User: My target is a response regulator receiver protein from Planctomycetes bacterium K23_9, possibly just one domain of it.

Target sequence: MALRLKSLTLASFLIPSNRNDWDRHLSAKHNRILIVDDHQDICASMRDILDDVGYEVVVTGNANDALEQVDLTPFDVVLLDYQMPDMNGAALLRIIKQKQKAVTAFLITAYAGSTGAQDALNIGATAVLQKPINVVELLGYLADAERA

Starting minibinder, 75 residues: SAHRRALIRKWYILNAREAAKQGDLDQVVEQLRNTFAAGPPSKKELKAIVDVMEIADAPELKQLIKEVREKIDSM

Where does the binder sit?

Reply: Its first helix lies along a target helix carrying Ile42, Met46 and Ile49, edged by acidic Asp41, Asp48 and Asp52, and also reaches target Pro132 to Val135. Its second and fourth helices meet the target's mostly hydrophobic stretch from Leu8 to Phe13. All structures and binding outcomes here are computed, not measured.

User: What does mutating the binder's arginine 4 to lysine, leucine 32 to valine, arginine 33 to glutamine and glutamate 60 to glycine do to the strength of the complex?

Reply: It is predicted to weaken it. In the first helix, binder Arg4 forms a salt bridge and a backbone hydrogen bond with target Asp52, whereas lysine only grazes that residue. Binder Gln33 also lacks the old hydrogen bond to target Ser12. Either loss could contribute.

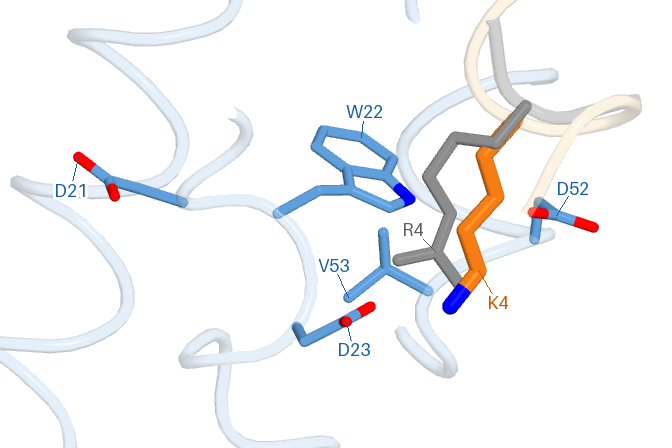
Arginine 4 to lysine near target Asp52 and Val53, with the old side chain gray, the new one orange and target residues blue. Throughout, dashed lines are the polar contacts of just the one model drawn; the discussion ignores those that don't recur across predictions.

User: Do histidine 3 to tyrosine and arginine 4 to glutamine bring about stronger binding than the parent sequence, meaning the best design so far?

Reply: No, predicted binding weakens. Binder Tyr3 leans on target Asp52 more than histidine does, but neutral Gln4 gives up the salt bridge and rests against target Leu26, probably a poor exchange.

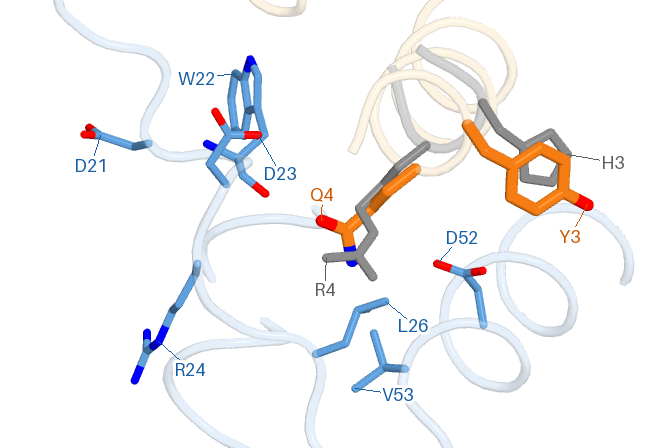
Histidine 3 to tyrosine and arginine 4 to glutamine, with target Leu26, Asp52 and Val53.

User: Do arginine 4 to isoleucine and leucine 64 to glutamine leave binding unchanged?

Reply: Yes, essentially unchanged in the prediction, so the parent sequence stays. Binder Ile4 sits against target Ile49 and Asp52, and hydrophobic contact may make up for the salt bridge. In the fourth helix, Gln64 loses leucine's hold on target Leu8, Thr9, Leu10 and Phe13. The contacts don't explain why that is tolerated.

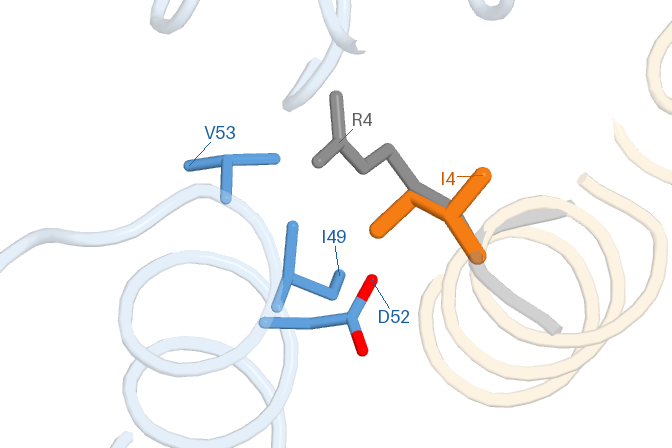
Arginine 4 to isoleucine by target Ile49, Asp52 and Val53, with the old binder superimposed on the new pose.

User: Predict the outcome of arginine 4 to glutamate and leucine 14 to asparagine on complex formation.

Reply: It is predicted to be strongly disfavoured, and no reliable binding geometry emerges. Glutamate could be repelled by target Asp52, while asparagine replaces a leucine that lies against target Asp41, but both explanations are conjecture.

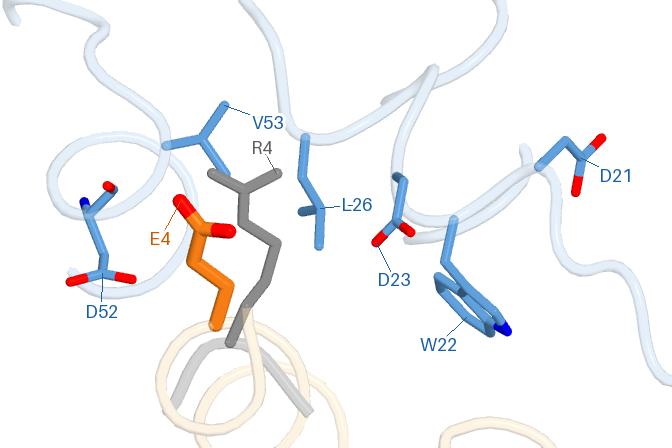
Arginine 4 to glutamate, with target Asp21, Asp23 and Asp52.

User: Can the variant with glutamine 63 to methionine and glutamate 67 to valine out-bind the parent sequence?

Reply: No, it is predicted to fall short. Binder Val67 still touches target Leu10, but its side chain cannot replace glutamate's hydrogen bond to that backbone, a plausible cost. Met63 loses a marginal contact, and the binder's hydrogen bonds to target His39 and Ser12 disappear too.

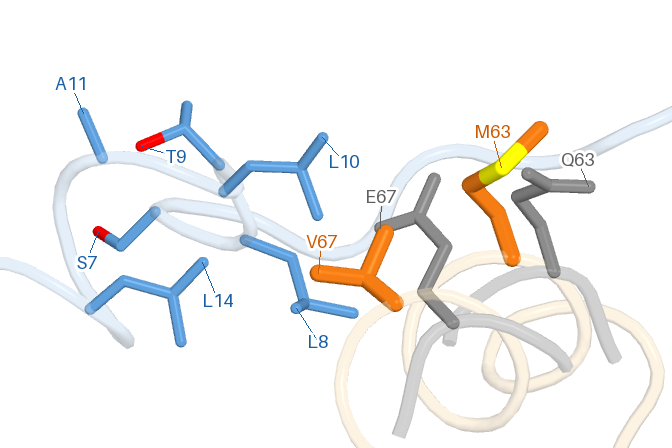
Glutamine 63 to methionine and glutamate 67 to valine beside target Leu8, Thr9 and Leu10.

User: What do arginine 5 to aspartate and leucine 32 to valine do to the strength of the complex?

Reply: They strengthen it in the prediction, and both enter the parent sequence. Binder Asp5 brushes target Arg19, where arginine has no lasting partner, and Val32 in the second helix keeps leucine's contact with target Phe13. Charge attraction might help, but these small differences don't clearly explain the gain.

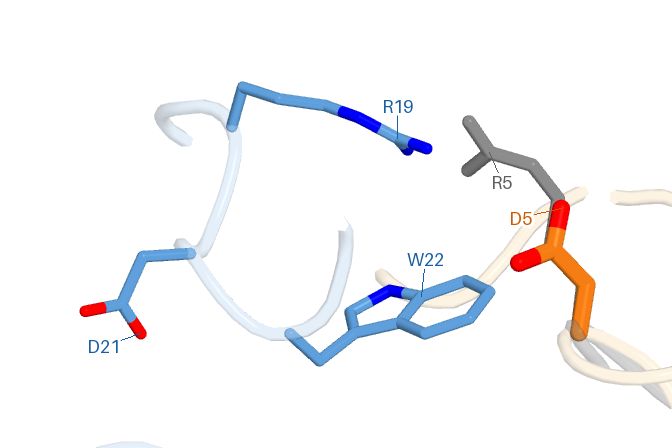
Arginine 5 to aspartate near target Arg19, Asp21 and Trp22.

User: Do isoleucine 8 to valine, lysine 10 to arginine, glutamine 31 to aspartate and leucine 61 to arginine bring about stronger binding?

Reply: No, predicted binding weakens sharply, even though binder Arg10 gains a salt bridge to target Asp48. The smaller Val8 keeps target Trp22 and Val135 but loses Val136. Binder Asp31 and Arg61 put charges near nonpolar target Pro132 and Leu8, respectively, which may be unfavourable. No single cause stands out.

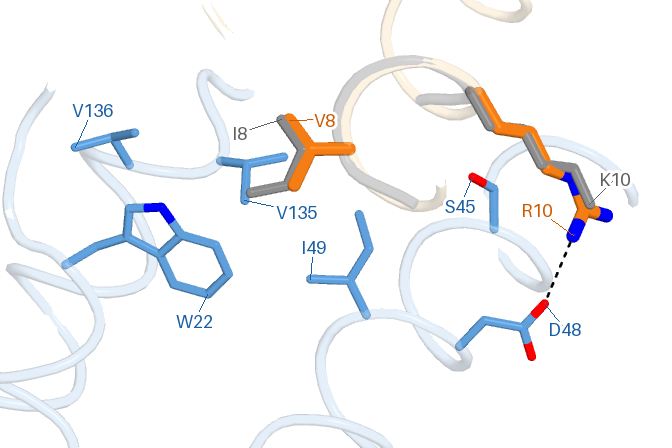
Isoleucine 8 to valine and lysine 10 to arginine, with target Trp22, Asp48, Val135 and Val136.

User: Do arginine 4 to glutamine and valine 68 to arginine leave binding unchanged?

Reply: No, predicted binding goes far down. Binder Gln4 again loses the bonds to target Asp52, and Arg68 gives up valine's faint touch on target Leu10. The binder settles differently, shedding hydrophobic contacts with target Leu8, Phe13 and Trp22.

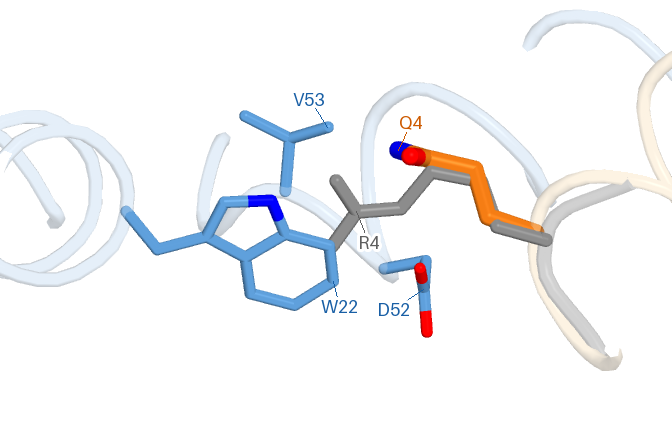
Arginine 4 to glutamine by target Trp22, Asp52 and Val53, with the old binder superimposed on the new pose.

User: Predict the outcome of leucine 7 to isoleucine and arginine 33 to lysine on complex formation.

Reply: It is predicted to be heavily disfavoured, with no trustworthy placement of the binder. In the parent sequence, Leu7 nestles against target Asp48, Ile49 and Asp52, and Arg33 against target Phe13. Isoleucine branches closer to the backbone and may suit the helix or its slot less well, but lysine could also be responsible.

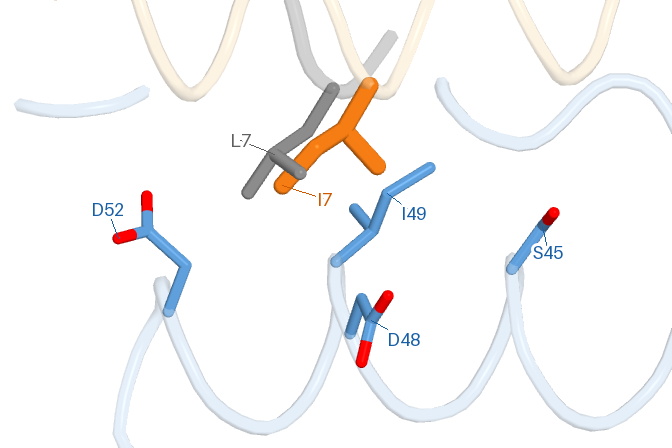
Leucine 7 to isoleucine, with target Ser45, Asp48, Ile49 and Asp52.

User: Can the variant with aspartate 5 to arginine and tryptophan 11 to tyrosine out-bind the parent sequence?

Reply: Yes, the prediction says it can, and both mutations are kept. Binder Tyr11 fills tryptophan's place against target Ile42, Met46, Ile49 and Val135, retains the hydrogen bond to the target's Ile133 backbone and adds one with Ser45. The restored Arg5 now lies against target Trp22 and forms a salt bridge with Asp23. Either mutation could supply the gain.

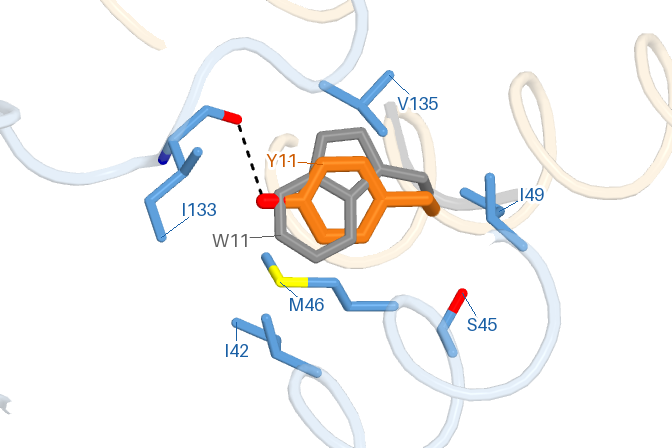
Tryptophan 11 to tyrosine among target Ile42, Ser45, Met46, Ile49, Ile133 and Val135.

User: What do lysine 44 to glutamate and glutamine 63 to glutamate do to the strength of the complex?

Reply: Nothing notable is predicted, so neither is kept. Binder position 44, in the third helix, stays clear of the target, and position 63 only skims target Leu8 either way. Charge probably matters little at such peripheral positions.

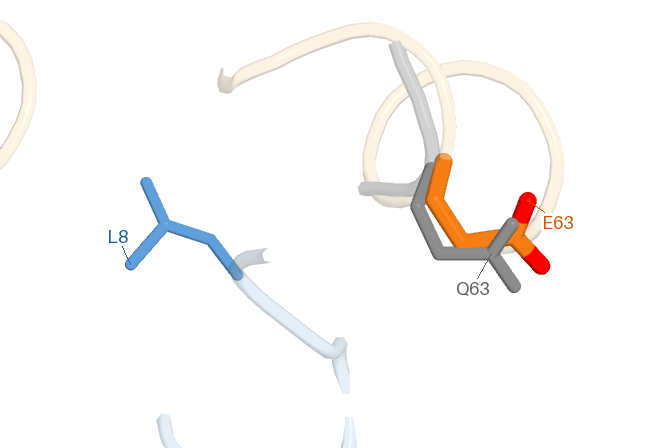
Glutamine 63 to glutamate near target Leu8.

User: Do leucine 7 to serine and leucine 61 to asparagine bring about stronger binding?

Reply: No, predicted binding is much weaker. Binder Ser7 hardly reaches target Ile49 and seems too small for leucine's space. The binder repositions, Asn61 meets target Ala2 instead of Leu8, and binder Val32 leaves target Phe13.

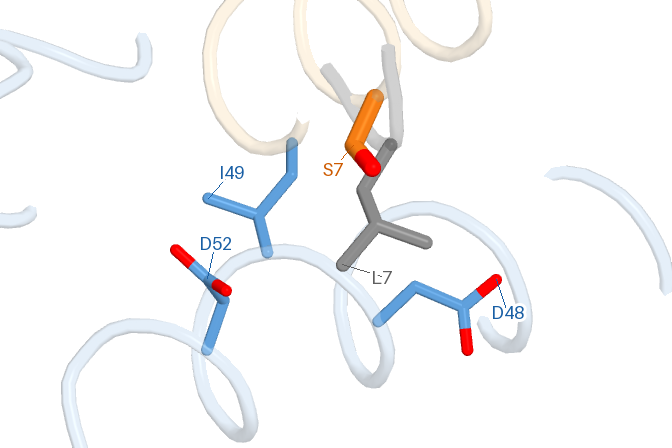
Leucine 7 to serine beside target Asp48, Ile49 and Asp52.

User: Do leucine 7 to methionine and asparagine 15 to serine leave binding unchanged?

Reply: No, predicted binding goes down. Binder Met7 keeps leucine's neighbours and Ser15 still meets target Pro132, though binder Tyr11 loses its hydrogen bond with target Ser45. Flexible methionine may fit less snugly, but the contacts say little.

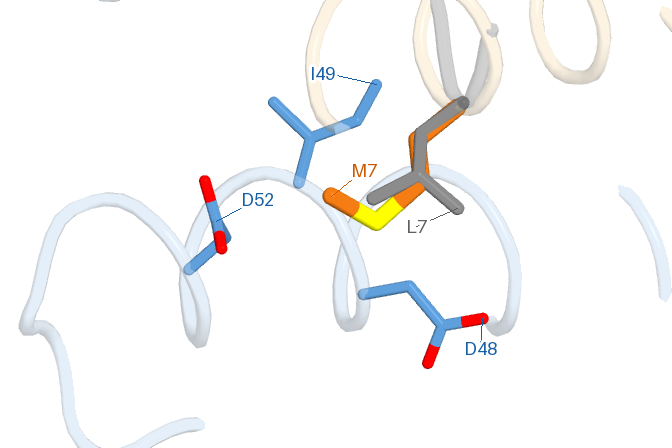
Leucine 7 to methionine beside target Asp48, Ile49 and Asp52.

User: Predict the outcome of glutamine 22 to glutamate and glutamate 67 to aspartate on complex formation.

Reply: They are predicted to leave it about the same, and the parent sequence stands. Binder position 22 has no persistent target contact either way. The shorter Asp67 loses target Thr9 but keeps the hydrogen bond to the Leu10 backbone, which may be the more useful interaction.

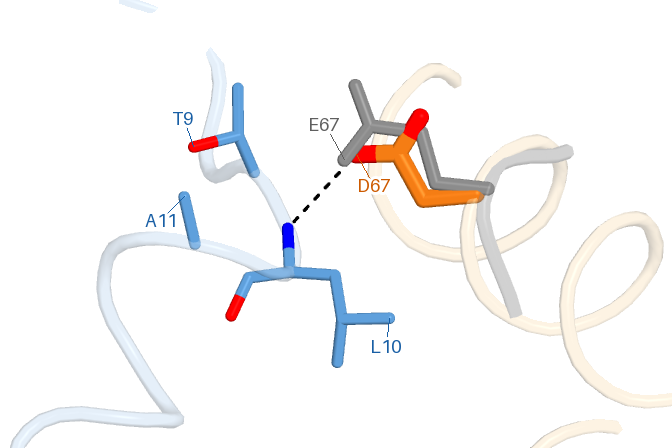
Glutamate 67 to aspartate by target Thr9, Leu10 and Ala11.

User: Can the variant with leucine 7 to histidine and valine 29 to phenylalanine out-bind the parent sequence?

Reply: No, it falls short in the prediction. Binder Phe29 reaches target Leu5 as well as Leu8, but His7 loses target Asp52, and the binder's hydrogen bonds with target Ser45 and Ser12 vanish. A flat, polar ring may be a poor substitute for leucine beside target Ile49.

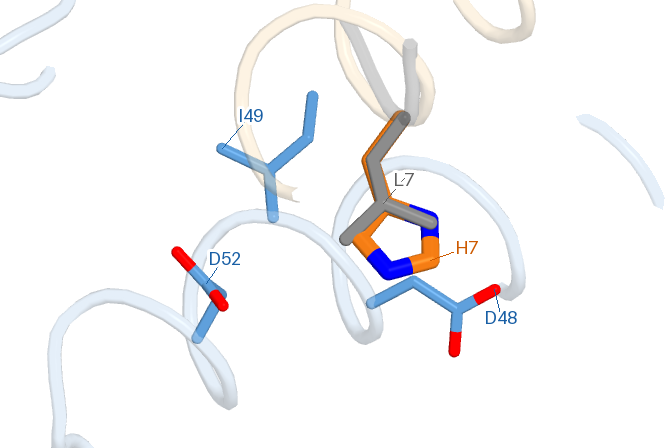
Leucine 7 to histidine beside target Asp48, Ile49 and Asp52.

User: What do lysine 10 to asparagine, asparagine 15 to threonine, leucine 25 to serine and glutamate 67 to aspartate do to the strength of the complex?

Reply: They are predicted to strengthen it, and all four join the parent sequence. Binder Asn10 hydrogen-bonds to target Ser45, which lysine only grazes. Thr15 keeps target Pro132 and adds Ile42, perhaps through its methyl group. Binder position 25 stays off the interface, and Asp67 retains its bond to target Leu10. The new contacts suggest positions 10 and 15 help, though neither is isolated.

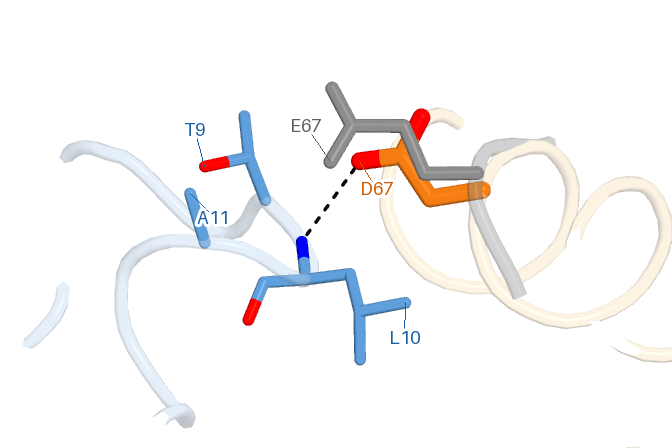
Glutamate 67 to aspartate, with target Thr9, Leu10 and Ala11.

User: Do valine 29 to serine and alanine 37 to tyrosine bring about stronger binding?

Reply: No; predicted binding roughly matches the parent sequence, so neither is kept. Binder Ser29 loosens the contact with target Leu8. Tyr37 loses alanine's backbone hydrogen bond to target Arg19 and only skirts Phe13, Ile15, Ser17 and Trp22, so its ring appears to find no pocket.

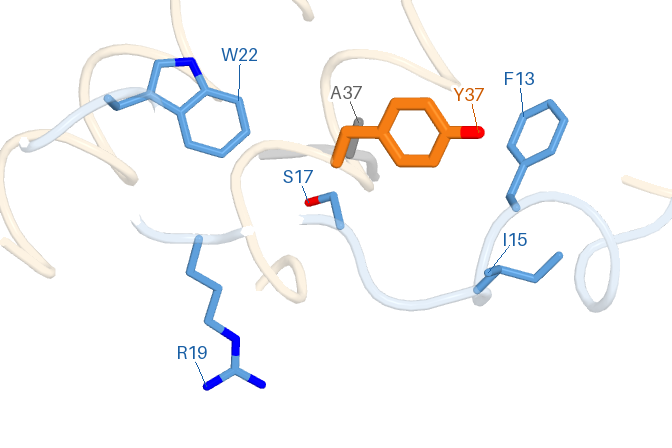
Alanine 37 to tyrosine near target Phe13, Ile15, Ser17, Arg19 and Trp22.

User: Which design comes out best overall?

Reply: The one that differs from the start by Asn10, Tyr11, Thr15, Ser25, Val32 and Asp67. It is predicted to bind far better, with a confidently modelled interface.

Final sequence: SAHRRALIRNYYILTAREAAKQGDSDQVVEQVRNTFAAGPPSKKELKAIVDVMEIADAPELKQLIKDVREKIDSM

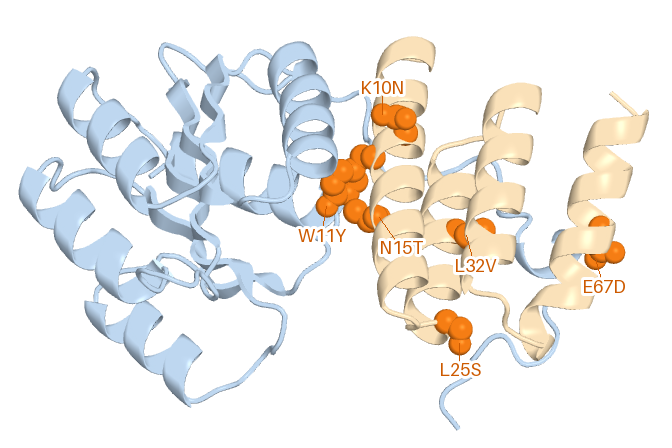
The whole final complex, with the target pale blue, the binder pale orange and side chains that differ from the start as orange spheres.

User: What does this target want from a binder?

Reply: Mutations always come in groups here, so single-position lessons are inferences. The predictions favour a first helix with an aromatic, hydrogen-bonding residue at position 11, tyrosine in the best design, against target Ile42, Met46, Ile49 and Val135. They favour leucine at 7 beside target Ile49, and arginine at 4 for target Asp52, although isoleucine there ties in one variant. Around these, the best design uses Arg5 for target Asp23, Ile8 for target Trp22, Asn10 for target Ser45, and Leu14 and Thr15 for target Ile42.

On the target's Leu8 to Phe13 stretch, the favoured design offers hydrophobic Val32, Phe36 and Leu64, though the last appears replaceable. It also uses Arg33 and an acidic residue at 67 to hydrogen-bond to the target backbone.

The predictions argue against lysine, glutamine or glutamate at binder position 4, valine at 67, and any of the tested replacements for Leu7, even isoleucine. Adding negative charge at peripheral binder positions 22, 44 and 63 brings no predicted benefit.